The target was a chemoreceptor zinc-binding domain-containing protein from Roseobacteraceae.

Target sequence: MRDAICAHASWTRTFSECIDHGKLEKTSQDISCDDQCDFGKWLAGLSPSANDPAMKKFNMIKAMHTQFHVEAGKIAVHVENGDRASARTGYEAPHFKRMTHSLIINLNDWREDFRRFS

Starting minibinder sequence: MSDAEIDRRARRAYRRFRRRVRREGLSPASSVIYAAVGLRLETGSPRAADRFLEISREARRRAQ

The predicted pose of the binder on its target:
């Protein structure tokens, strides 16, 4: 799925099912790497100025995306270790939920702002 | 998408981007990256966004 917004939302829902079944489709190492998904690979090739105010949103969203993968990888380690309770606790943690929702909301807002260029 | 459709979409996006940059007095260098991500998110096409960035670089070279 090439739509980054749908891909991340769908993945997050599927991840909950993986926790319940105790089985991952990728290693926790692969899950933790933000440059292993199509959107992350593409972002890594961009070279924005970190200090430009217009790039604050880009840098924030890139950091959110990186942190999403890091936290998802930590949860995935619990699944690999057979500790479904710790995985569920991490997945349900308010911090993880806020981060996931914020990433999706900000990507949607970005797309909508671009649509209004016309 | 075909290469031709990618090019058409990227060029249309670039014209809209330039119009907005001029109207609002934005920094083209930083704004072009922001617009490229927006195009990727709208179309689902990294190739369209990459073509948009290429068009931007070509236009800058012609202006020198």
């Amino acid at each position: 799925m090439r739509d980054a917004i749908c891909a991340h939302a769908s993945w997050t829902r599927t991840f909950s099912e993986c926790i319940d079944h105790g089985k991952l489709e990728k290693t926790s190492q692969d899950i933790s790497c933000d440059d292993q998904c199509d959107f992350g690979k593409w972002l890594a090739g961009l070279s924005p100025s970190a200090n430009d105010p217009a790039m604050k949103k880009f840098n924030m969203i890139k950091a959110m995306h990186t942190q999403f993968h890091v936290e998802a990888g930590k949860i995935a380690v619990h699944v690999e270790n057979g500790d479904r309770a710790s995985a569920r606790t991490g997945y349900e943690a308010p911090h993880f939920k806020r981060m996931t929702h914020s990433l999706i909301i900000n990507l949607n807002d970005w797309r909508e702002d671009f649509r209004r260029f016309s | 998408m075909s290469d031709a459709e990618i090019d058409r979409r990227a060029r249309r996006a670039y014209r809209r981007f330039r119009r907005r940059v001029r109207r609002e007095g934005l920094s083209p260098a930083s704004s072009v990256i922001y617009a490229a991500v927006g195009l990727r998110l709208e179309t689902g096409s990294p190739r369209a966004a990459d073509r948009f960035l290429e068009i931007s670089r070509e236009a800058r070279r012609r202006a020198q």

All structures and binding effects described here were computed, and would need to be confirmed by experiment.

## Alanine at position 32

Alanine in place of Val32, in the binder's second helix, was predicted to strengthen binding. Neither residue made lasting contact with the target, so the benefit was probably indirect, perhaps a resettling of the helices. Binder Ala13 gained contact with target Phe114 and binder Leu41 with target Phe39, while binder Tyr34 left target Phe117. This candidate became the parent sequence.

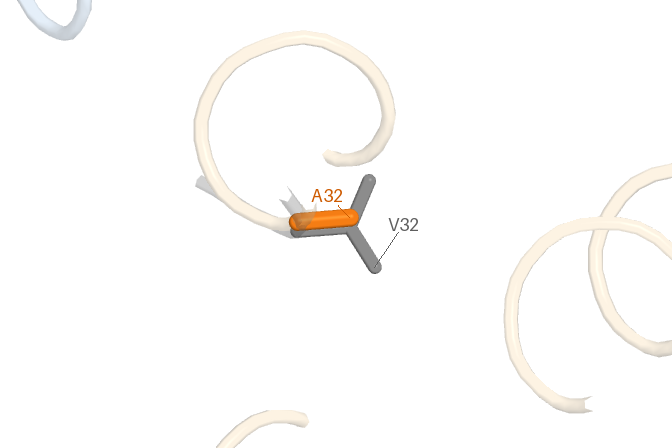
Alanine (orange) in place of Val32 (gray), with no target residue (blue in close-ups) near enough to be drawn. In every panel, a dashed line is a polar contact in that particular model; a bond that most other predictions lack is treated as absent in the text.

## Tryptophan at position 44

With tryptophan in place of Gly44, the binder underperformed the parent sequence in silico. The loop glycine had only grazed target Met1. Tryptophan reached target Asp3, but binder Leu41 lost target Phe39 and binder Pro46 lost target Trp42, suggesting that the bulky residue disturbed the neighbouring interface.

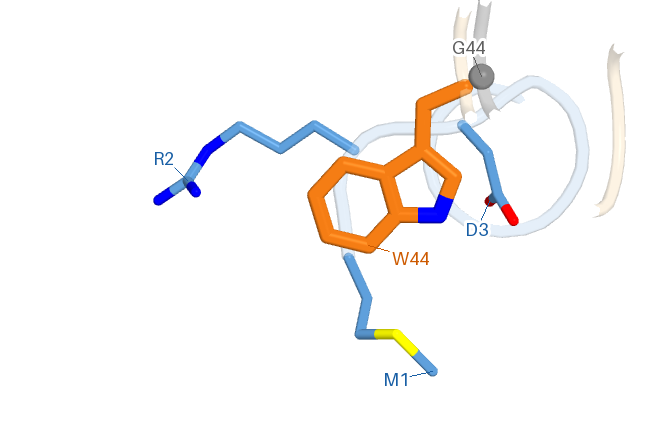
Tryptophan in place of Gly44, with target Met1, Arg2 and Asp3.

## Threonine at position 30

Threonine in place of Ser30, in the second helix, was expected to reduce affinity. Both residues lay against target Asp52 and Met55, and threonine added target Ala54, but the serine's hydrogen bond to Asp52 disappeared. The extra methyl group may have turned the hydroxyl away from its partner. Elsewhere, binder Ala36 gained target Trp42, while binder Phe17 and Leu41 lost target Phe117 and Phe39, respectively.

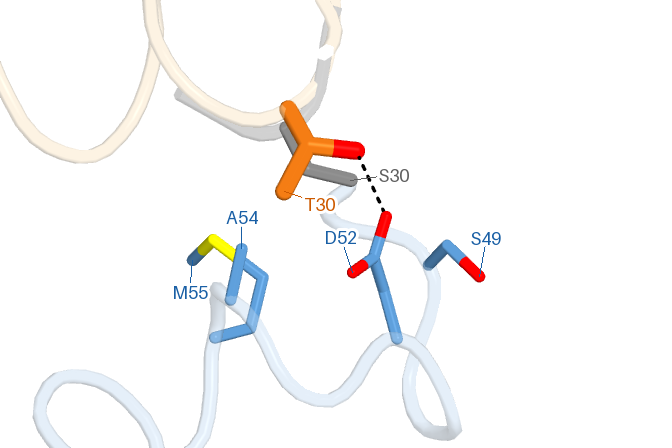
Threonine in place of Ser30, with target Ser49, Asp52, Ala54 and Met55.

## Methionine at position 45

Methionine in place of the loop residue Ser45 was predicted to weaken binding. Serine had brushed target Met1, whereas methionine found no stable partner. The contacts offered little explanation for the decline.

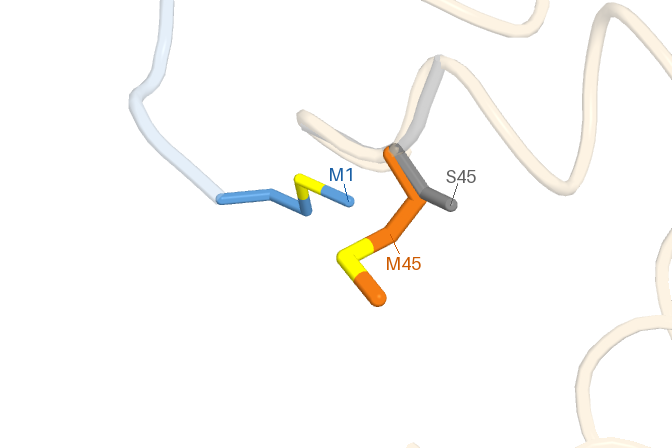
Methionine in place of Ser45, beside target Met1.

## Arginine at position 42

Arginine in place of Glu42, in the second helix, was predicted to be severely damaging. Glutamate had rested against target Phe114 and formed a salt bridge with target Arg115. Arginine instead lay against target Arg111 and Arg115, probably turning charge attraction into repulsion. Both this position and binder Leu39 lost contact with Phe114.

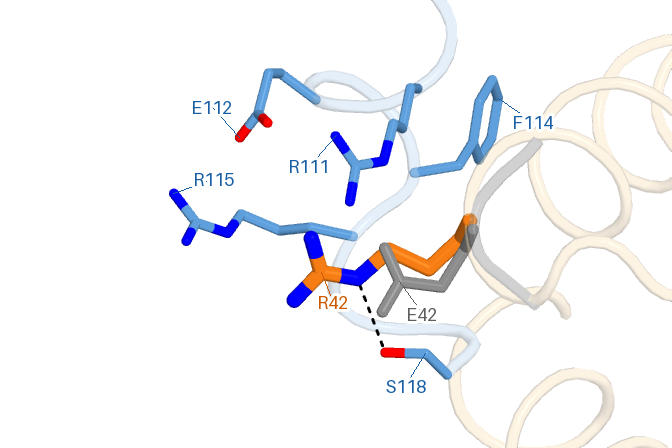
Arginine in place of Glu42, with target residues including Arg111, Phe114 and Arg115.

## Arginine at position 37

The candidate carrying arginine in place of Val37 greatly underperformed in silico. From the second helix, valine had nestled among the target's aromatic Phe39, Trp42, Phe58 and Trp110. The changed binder could not be placed reliably on the target, plausibly because a long, charged side chain did not suit this hydrophobic pocket.

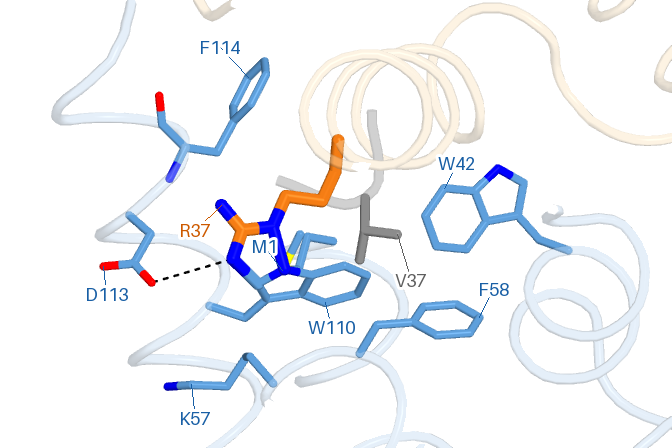
Arginine in place of Val37, with target residues including Trp42, Phe58 and Trp110.

## Phenylalanine at position 41

A large loss of affinity was expected with phenylalanine in place of Leu41. This second-helix leucine had fitted against target Phe39, Leu107, Trp110 and Arg111, and no dependable binding arrangement emerged after the change. Hydrophobicity alone seemed insufficient, and the rigid ring may have been too large for the site.

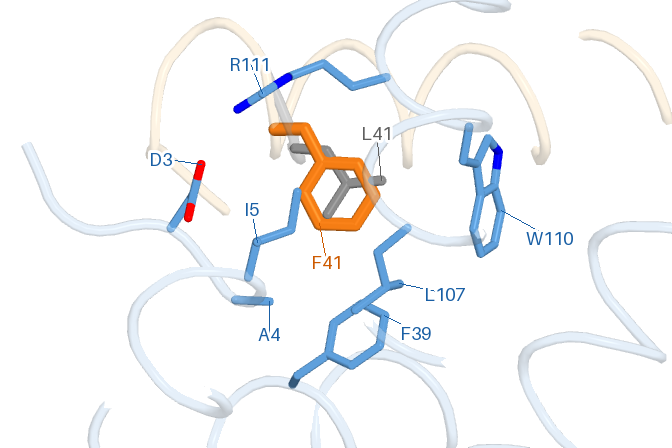
Phenylalanine in place of Leu41, with target residues including Phe39, Leu107, Trp110 and Arg111.

## Histidine at position 50

Histidine in place of Asp50, in the third helix, was predicted to weaken binding sharply. Aspartate had formed a hydrogen bond with target Trp42, whose indole NH is a natural partner for a carboxylate. Histidine may have been unable to reproduce that bond, although the modelled complex was too uncertain to establish its contacts.

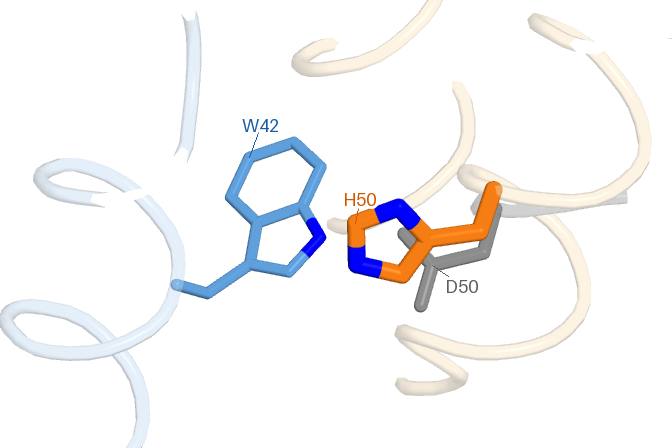
Histidine in place of Asp50, beside target Trp42.

## Serine at position 34

Serine in place of Tyr34, in the second helix, was predicted to be damaging. Tyrosine had lain against target Lys57, Trp110 and Asp113, with a hydrogen bond to Asp113 and a backbone hydrogen bond to Trp110. Serine kept the backbone bond and added a hydrogen bond to Trp110 but lost the rest, and binder Ile33 parted from target Phe58. The new bond apparently could not compensate for the missing ring.

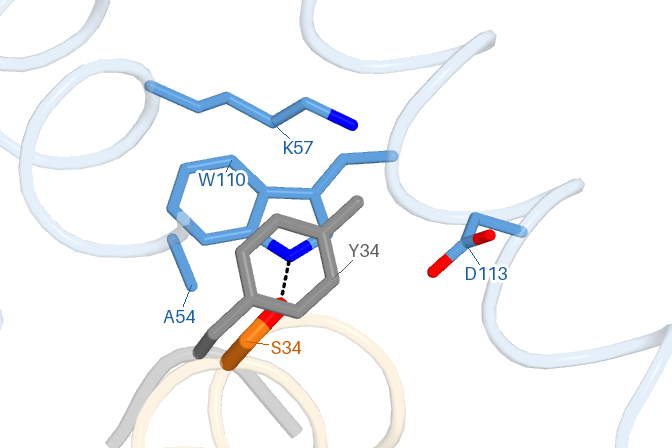
Serine in place of Tyr34, with target Ala54, Lys57, Trp110 and Asp113.

## Histidine at position 41

Histidine in place of Leu41 was expected to reduce affinity greatly. As with phenylalanine, the binder's position on the target became uncertain. Histidine is polar as well as planar, and together the results suggested that the site around target Leu107 and Trp110 preferred the branched aliphatic shape of leucine to a ring.

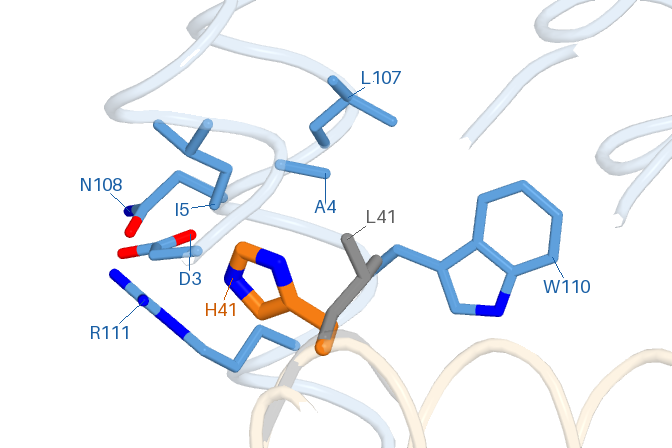
Histidine in place of Leu41, overlaid on the parent's pose, with target residues including Leu107, Trp110 and Arg111.

## Glutamate at position 36

With glutamate in place of Ala36, predicted binding was much weaker. The second-helix alanine had made only glancing contact with target Trp42, yet the change left no convincing model of the complex. There may have been too little room beside the indole for a larger, charged side chain.

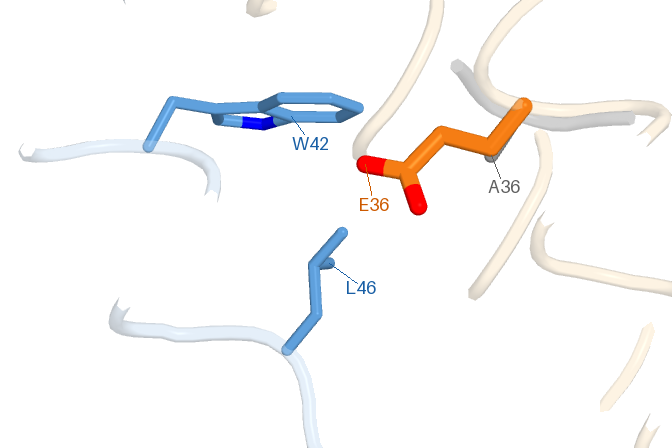
Glutamate in place of Ala36, overlaid on the parent's pose, with target Trp42 and Leu46.

## Asparagine at position 16

Asparagine in place of Arg16, in the first helix, was predicted to be tolerated, leaving binding about the same. Both residues touched target Phe117 and Ser118, although binder Phe17 and Ala35 lost contact with Phe117. The arginine's charge therefore seemed dispensable, but the change was not carried forward.

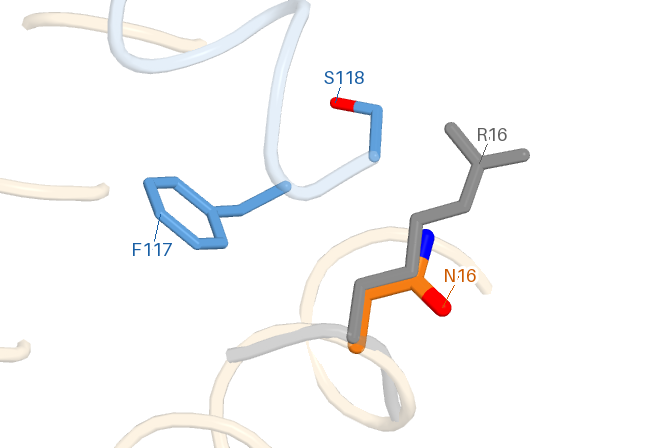
Asparagine in place of Arg16, with target Phe117 and Ser118.

## Glutamine at position 44

Glutamine in place of Gly44 underperformed in silico. Like tryptophan, it exchanged a marginal contact with target Met1 for contact with target Asp3, this time without losses elsewhere. Since both replacements fared worse, the loop may have depended on a backbone conformation that glycine adopts most easily.

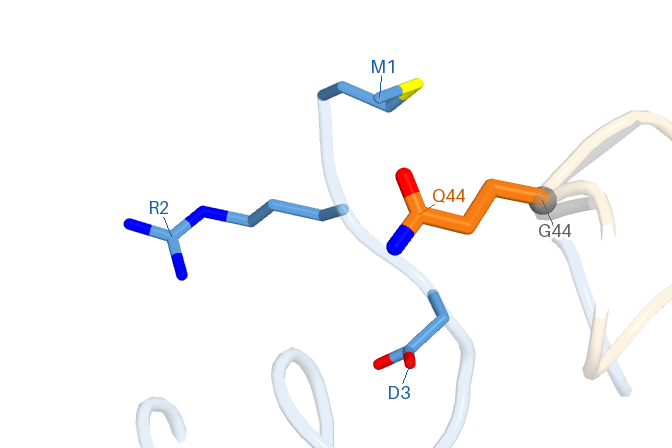
Glutamine in place of Gly44, with target Met1, Arg2 and Asp3.

## Tyrosine at position 46

Lower affinity was expected for tyrosine in place of Pro46, at the start of the third helix. Either residue leaned against target Trp42, and binder Ala36 even gained contact with that tryptophan. The contacts thus did not explain the result, though proline's rigidity may have helped to start the helix.

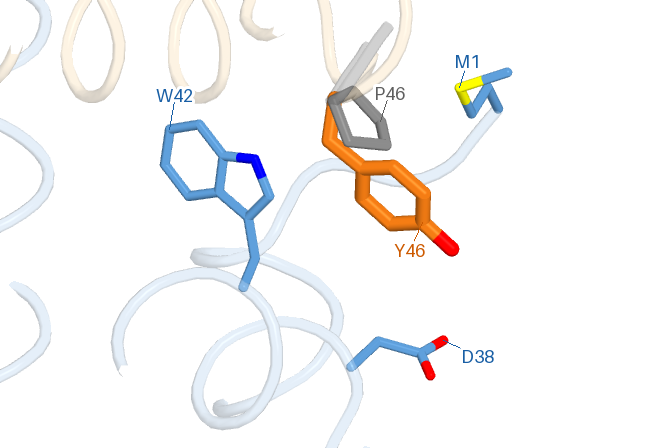
Tyrosine in place of Pro46, with target Met1, Asp38 and Trp42.

## Tyrosine at position 16

Tyrosine in place of Arg16 roughly matched the parent sequence in silico. It kept contact with target Ser118 but not target Phe117, which also lost binder Phe17 and Ala35. Position 16 again appeared permissive, and arginine was retained.

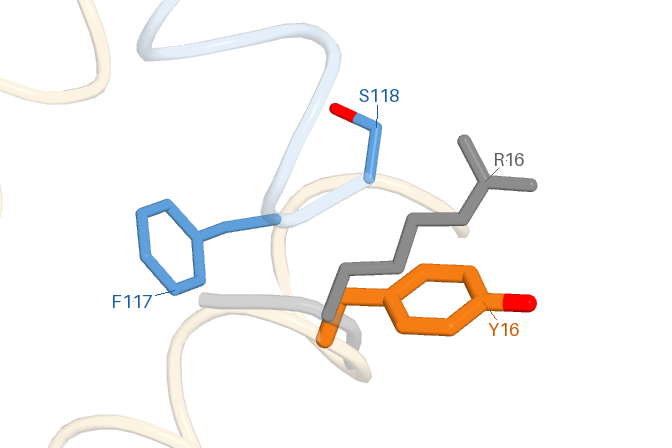
Tyrosine in place of Arg16, with target Phe117 and Ser118.

## Aspartate at position 34

Aspartate in place of Tyr34 was predicted to be highly damaging. It preserved the contact and backbone hydrogen bond with target Trp110, but no longer engaged target Lys57 or Asp113. Binder Ser27 also lost a hydrogen bond to target Asp52, and binder Phe17 and Ser30 separated from target Phe117 and Met55, respectively. Serine had likewise removed the ring, so the heavier penalty may have come from placing a negative charge near Asp113.

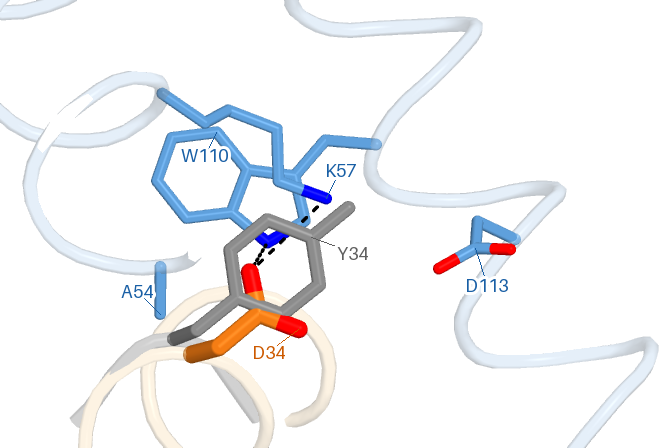
Aspartate in place of Tyr34, with target Ala54, Lys57, Trp110 and Asp113.

## Aspartate at position 42

Aspartate in place of Glu42 was expected to enhance affinity. It retained both the contact with target Phe114 and the salt bridge with target Arg115, so no new interaction accounted for the gain. The shorter side chain may have sacrificed less freedom in forming the same bridge. This candidate, carrying Ala32 and Asp42, became the parent sequence.

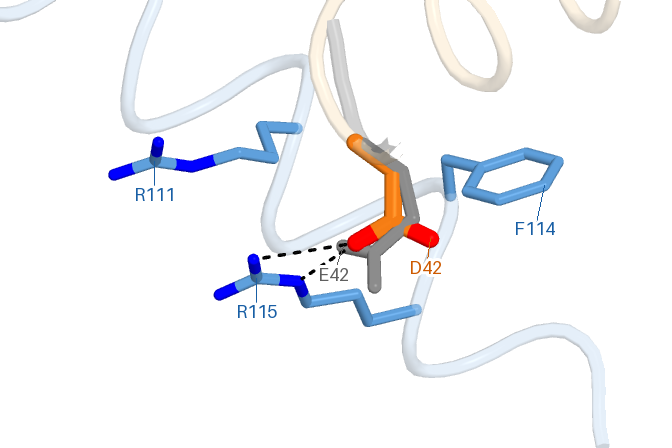
Aspartate in place of Glu42, with target Arg111, Phe114 and Arg115.

## Aspartate at position 17

Aspartate in place of Phe17, in the first helix, was predicted to be advantageous. Phenylalanine had rested against target Phe117, which aspartate scarcely reached. Binder Ala36 gained contact with target Trp42 as binder Pro46 lost it, binder Val37 left target Phe39, and binder Arg20 lost its salt bridge with target Asp113. These shifts did not explain the improvement, although an acidic residue might have stabilised the arginine-rich helix. The change joined Ala32 and Asp42 in the parent sequence.

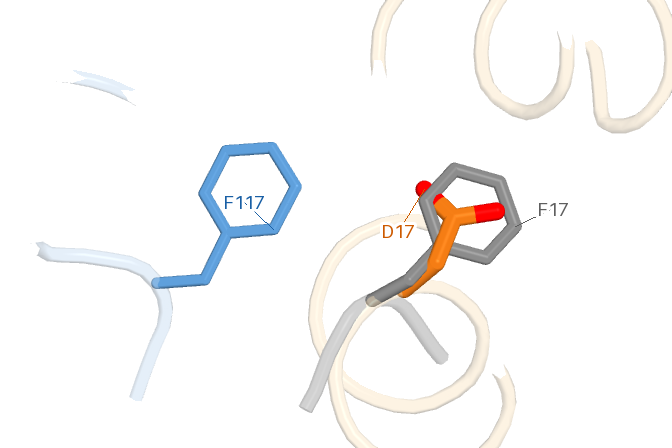
Aspartate in place of Phe17, beside target Phe117.

## Tryptophan at position 42

Tryptophan in place of the binder's Asp42 was predicted to weaken binding greatly. The indole touched target Arg111 as well as Phe114 and Arg115, but the salt bridge was gone. Taken with the arginine candidate, this suggested that negative charge mattered more here than a larger contact surface, and aspartate was retained.

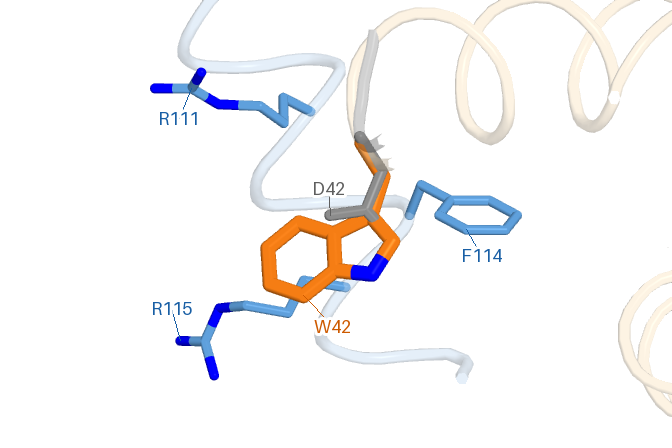
Tryptophan in place of Asp42, with target Arg111, Phe114 and Arg115.

## The resulting design and the target's preferences

The best design combined alanine in place of Val32, aspartate in place of Glu42 and aspartate in place of Phe17. It far outperformed the starting sequence in silico, and its interface was predicted with confidence.

Final sequence: MSDAEIDRRARRAYRRDRRRVRREGLSPASSAIYAAVGLRLDTGSPRAADRFLEISREARRRAQ

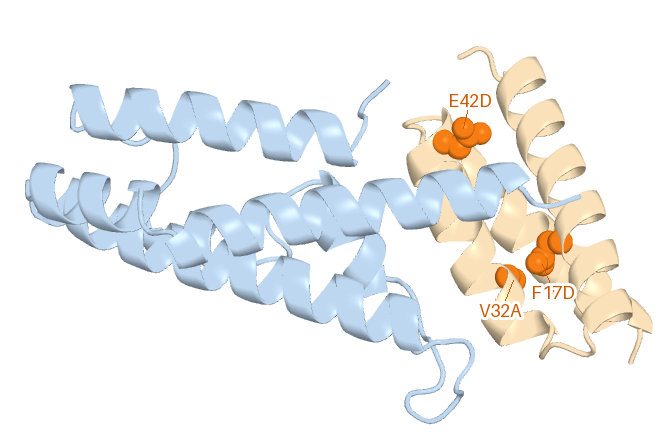
The final complex, with the target in pale blue, the binder in pale orange and the side chains that differ from the start as orange spheres.

The predictions favoured a binder whose second helix presented aliphatic side chains to the target's aromatic surface. Binder Val37 sat among target Trp42, Phe58 and Trp110, and binder Leu41 against target Phe39, Leu107 and Trp110. Binder Ile33, Leu39 and Arg40 extended this face, although they were never varied. Tyrosine was preferred at binder position 34, where it combined broad contact with a hydrogen bond to target Asp113.

Around this core, the predictions favoured short polar side chains with specific partners: binder Ser30 for target Asp52, binder Asp50 for target Trp42, and binder Asp42 for target Arg115. They also favoured Ala32 and Asp17 in the binder, probably for indirect reasons, and the retention of its Gly44, Ser45 and Pro46, while position 16 accepted quite different side chains. The binder changes they most strongly disfavoured were a long charged residue at position 36 or 37, a ring at 41, aspartate at 34, and replacement of the acidic residue at 42 or 50 with a non-acidic one.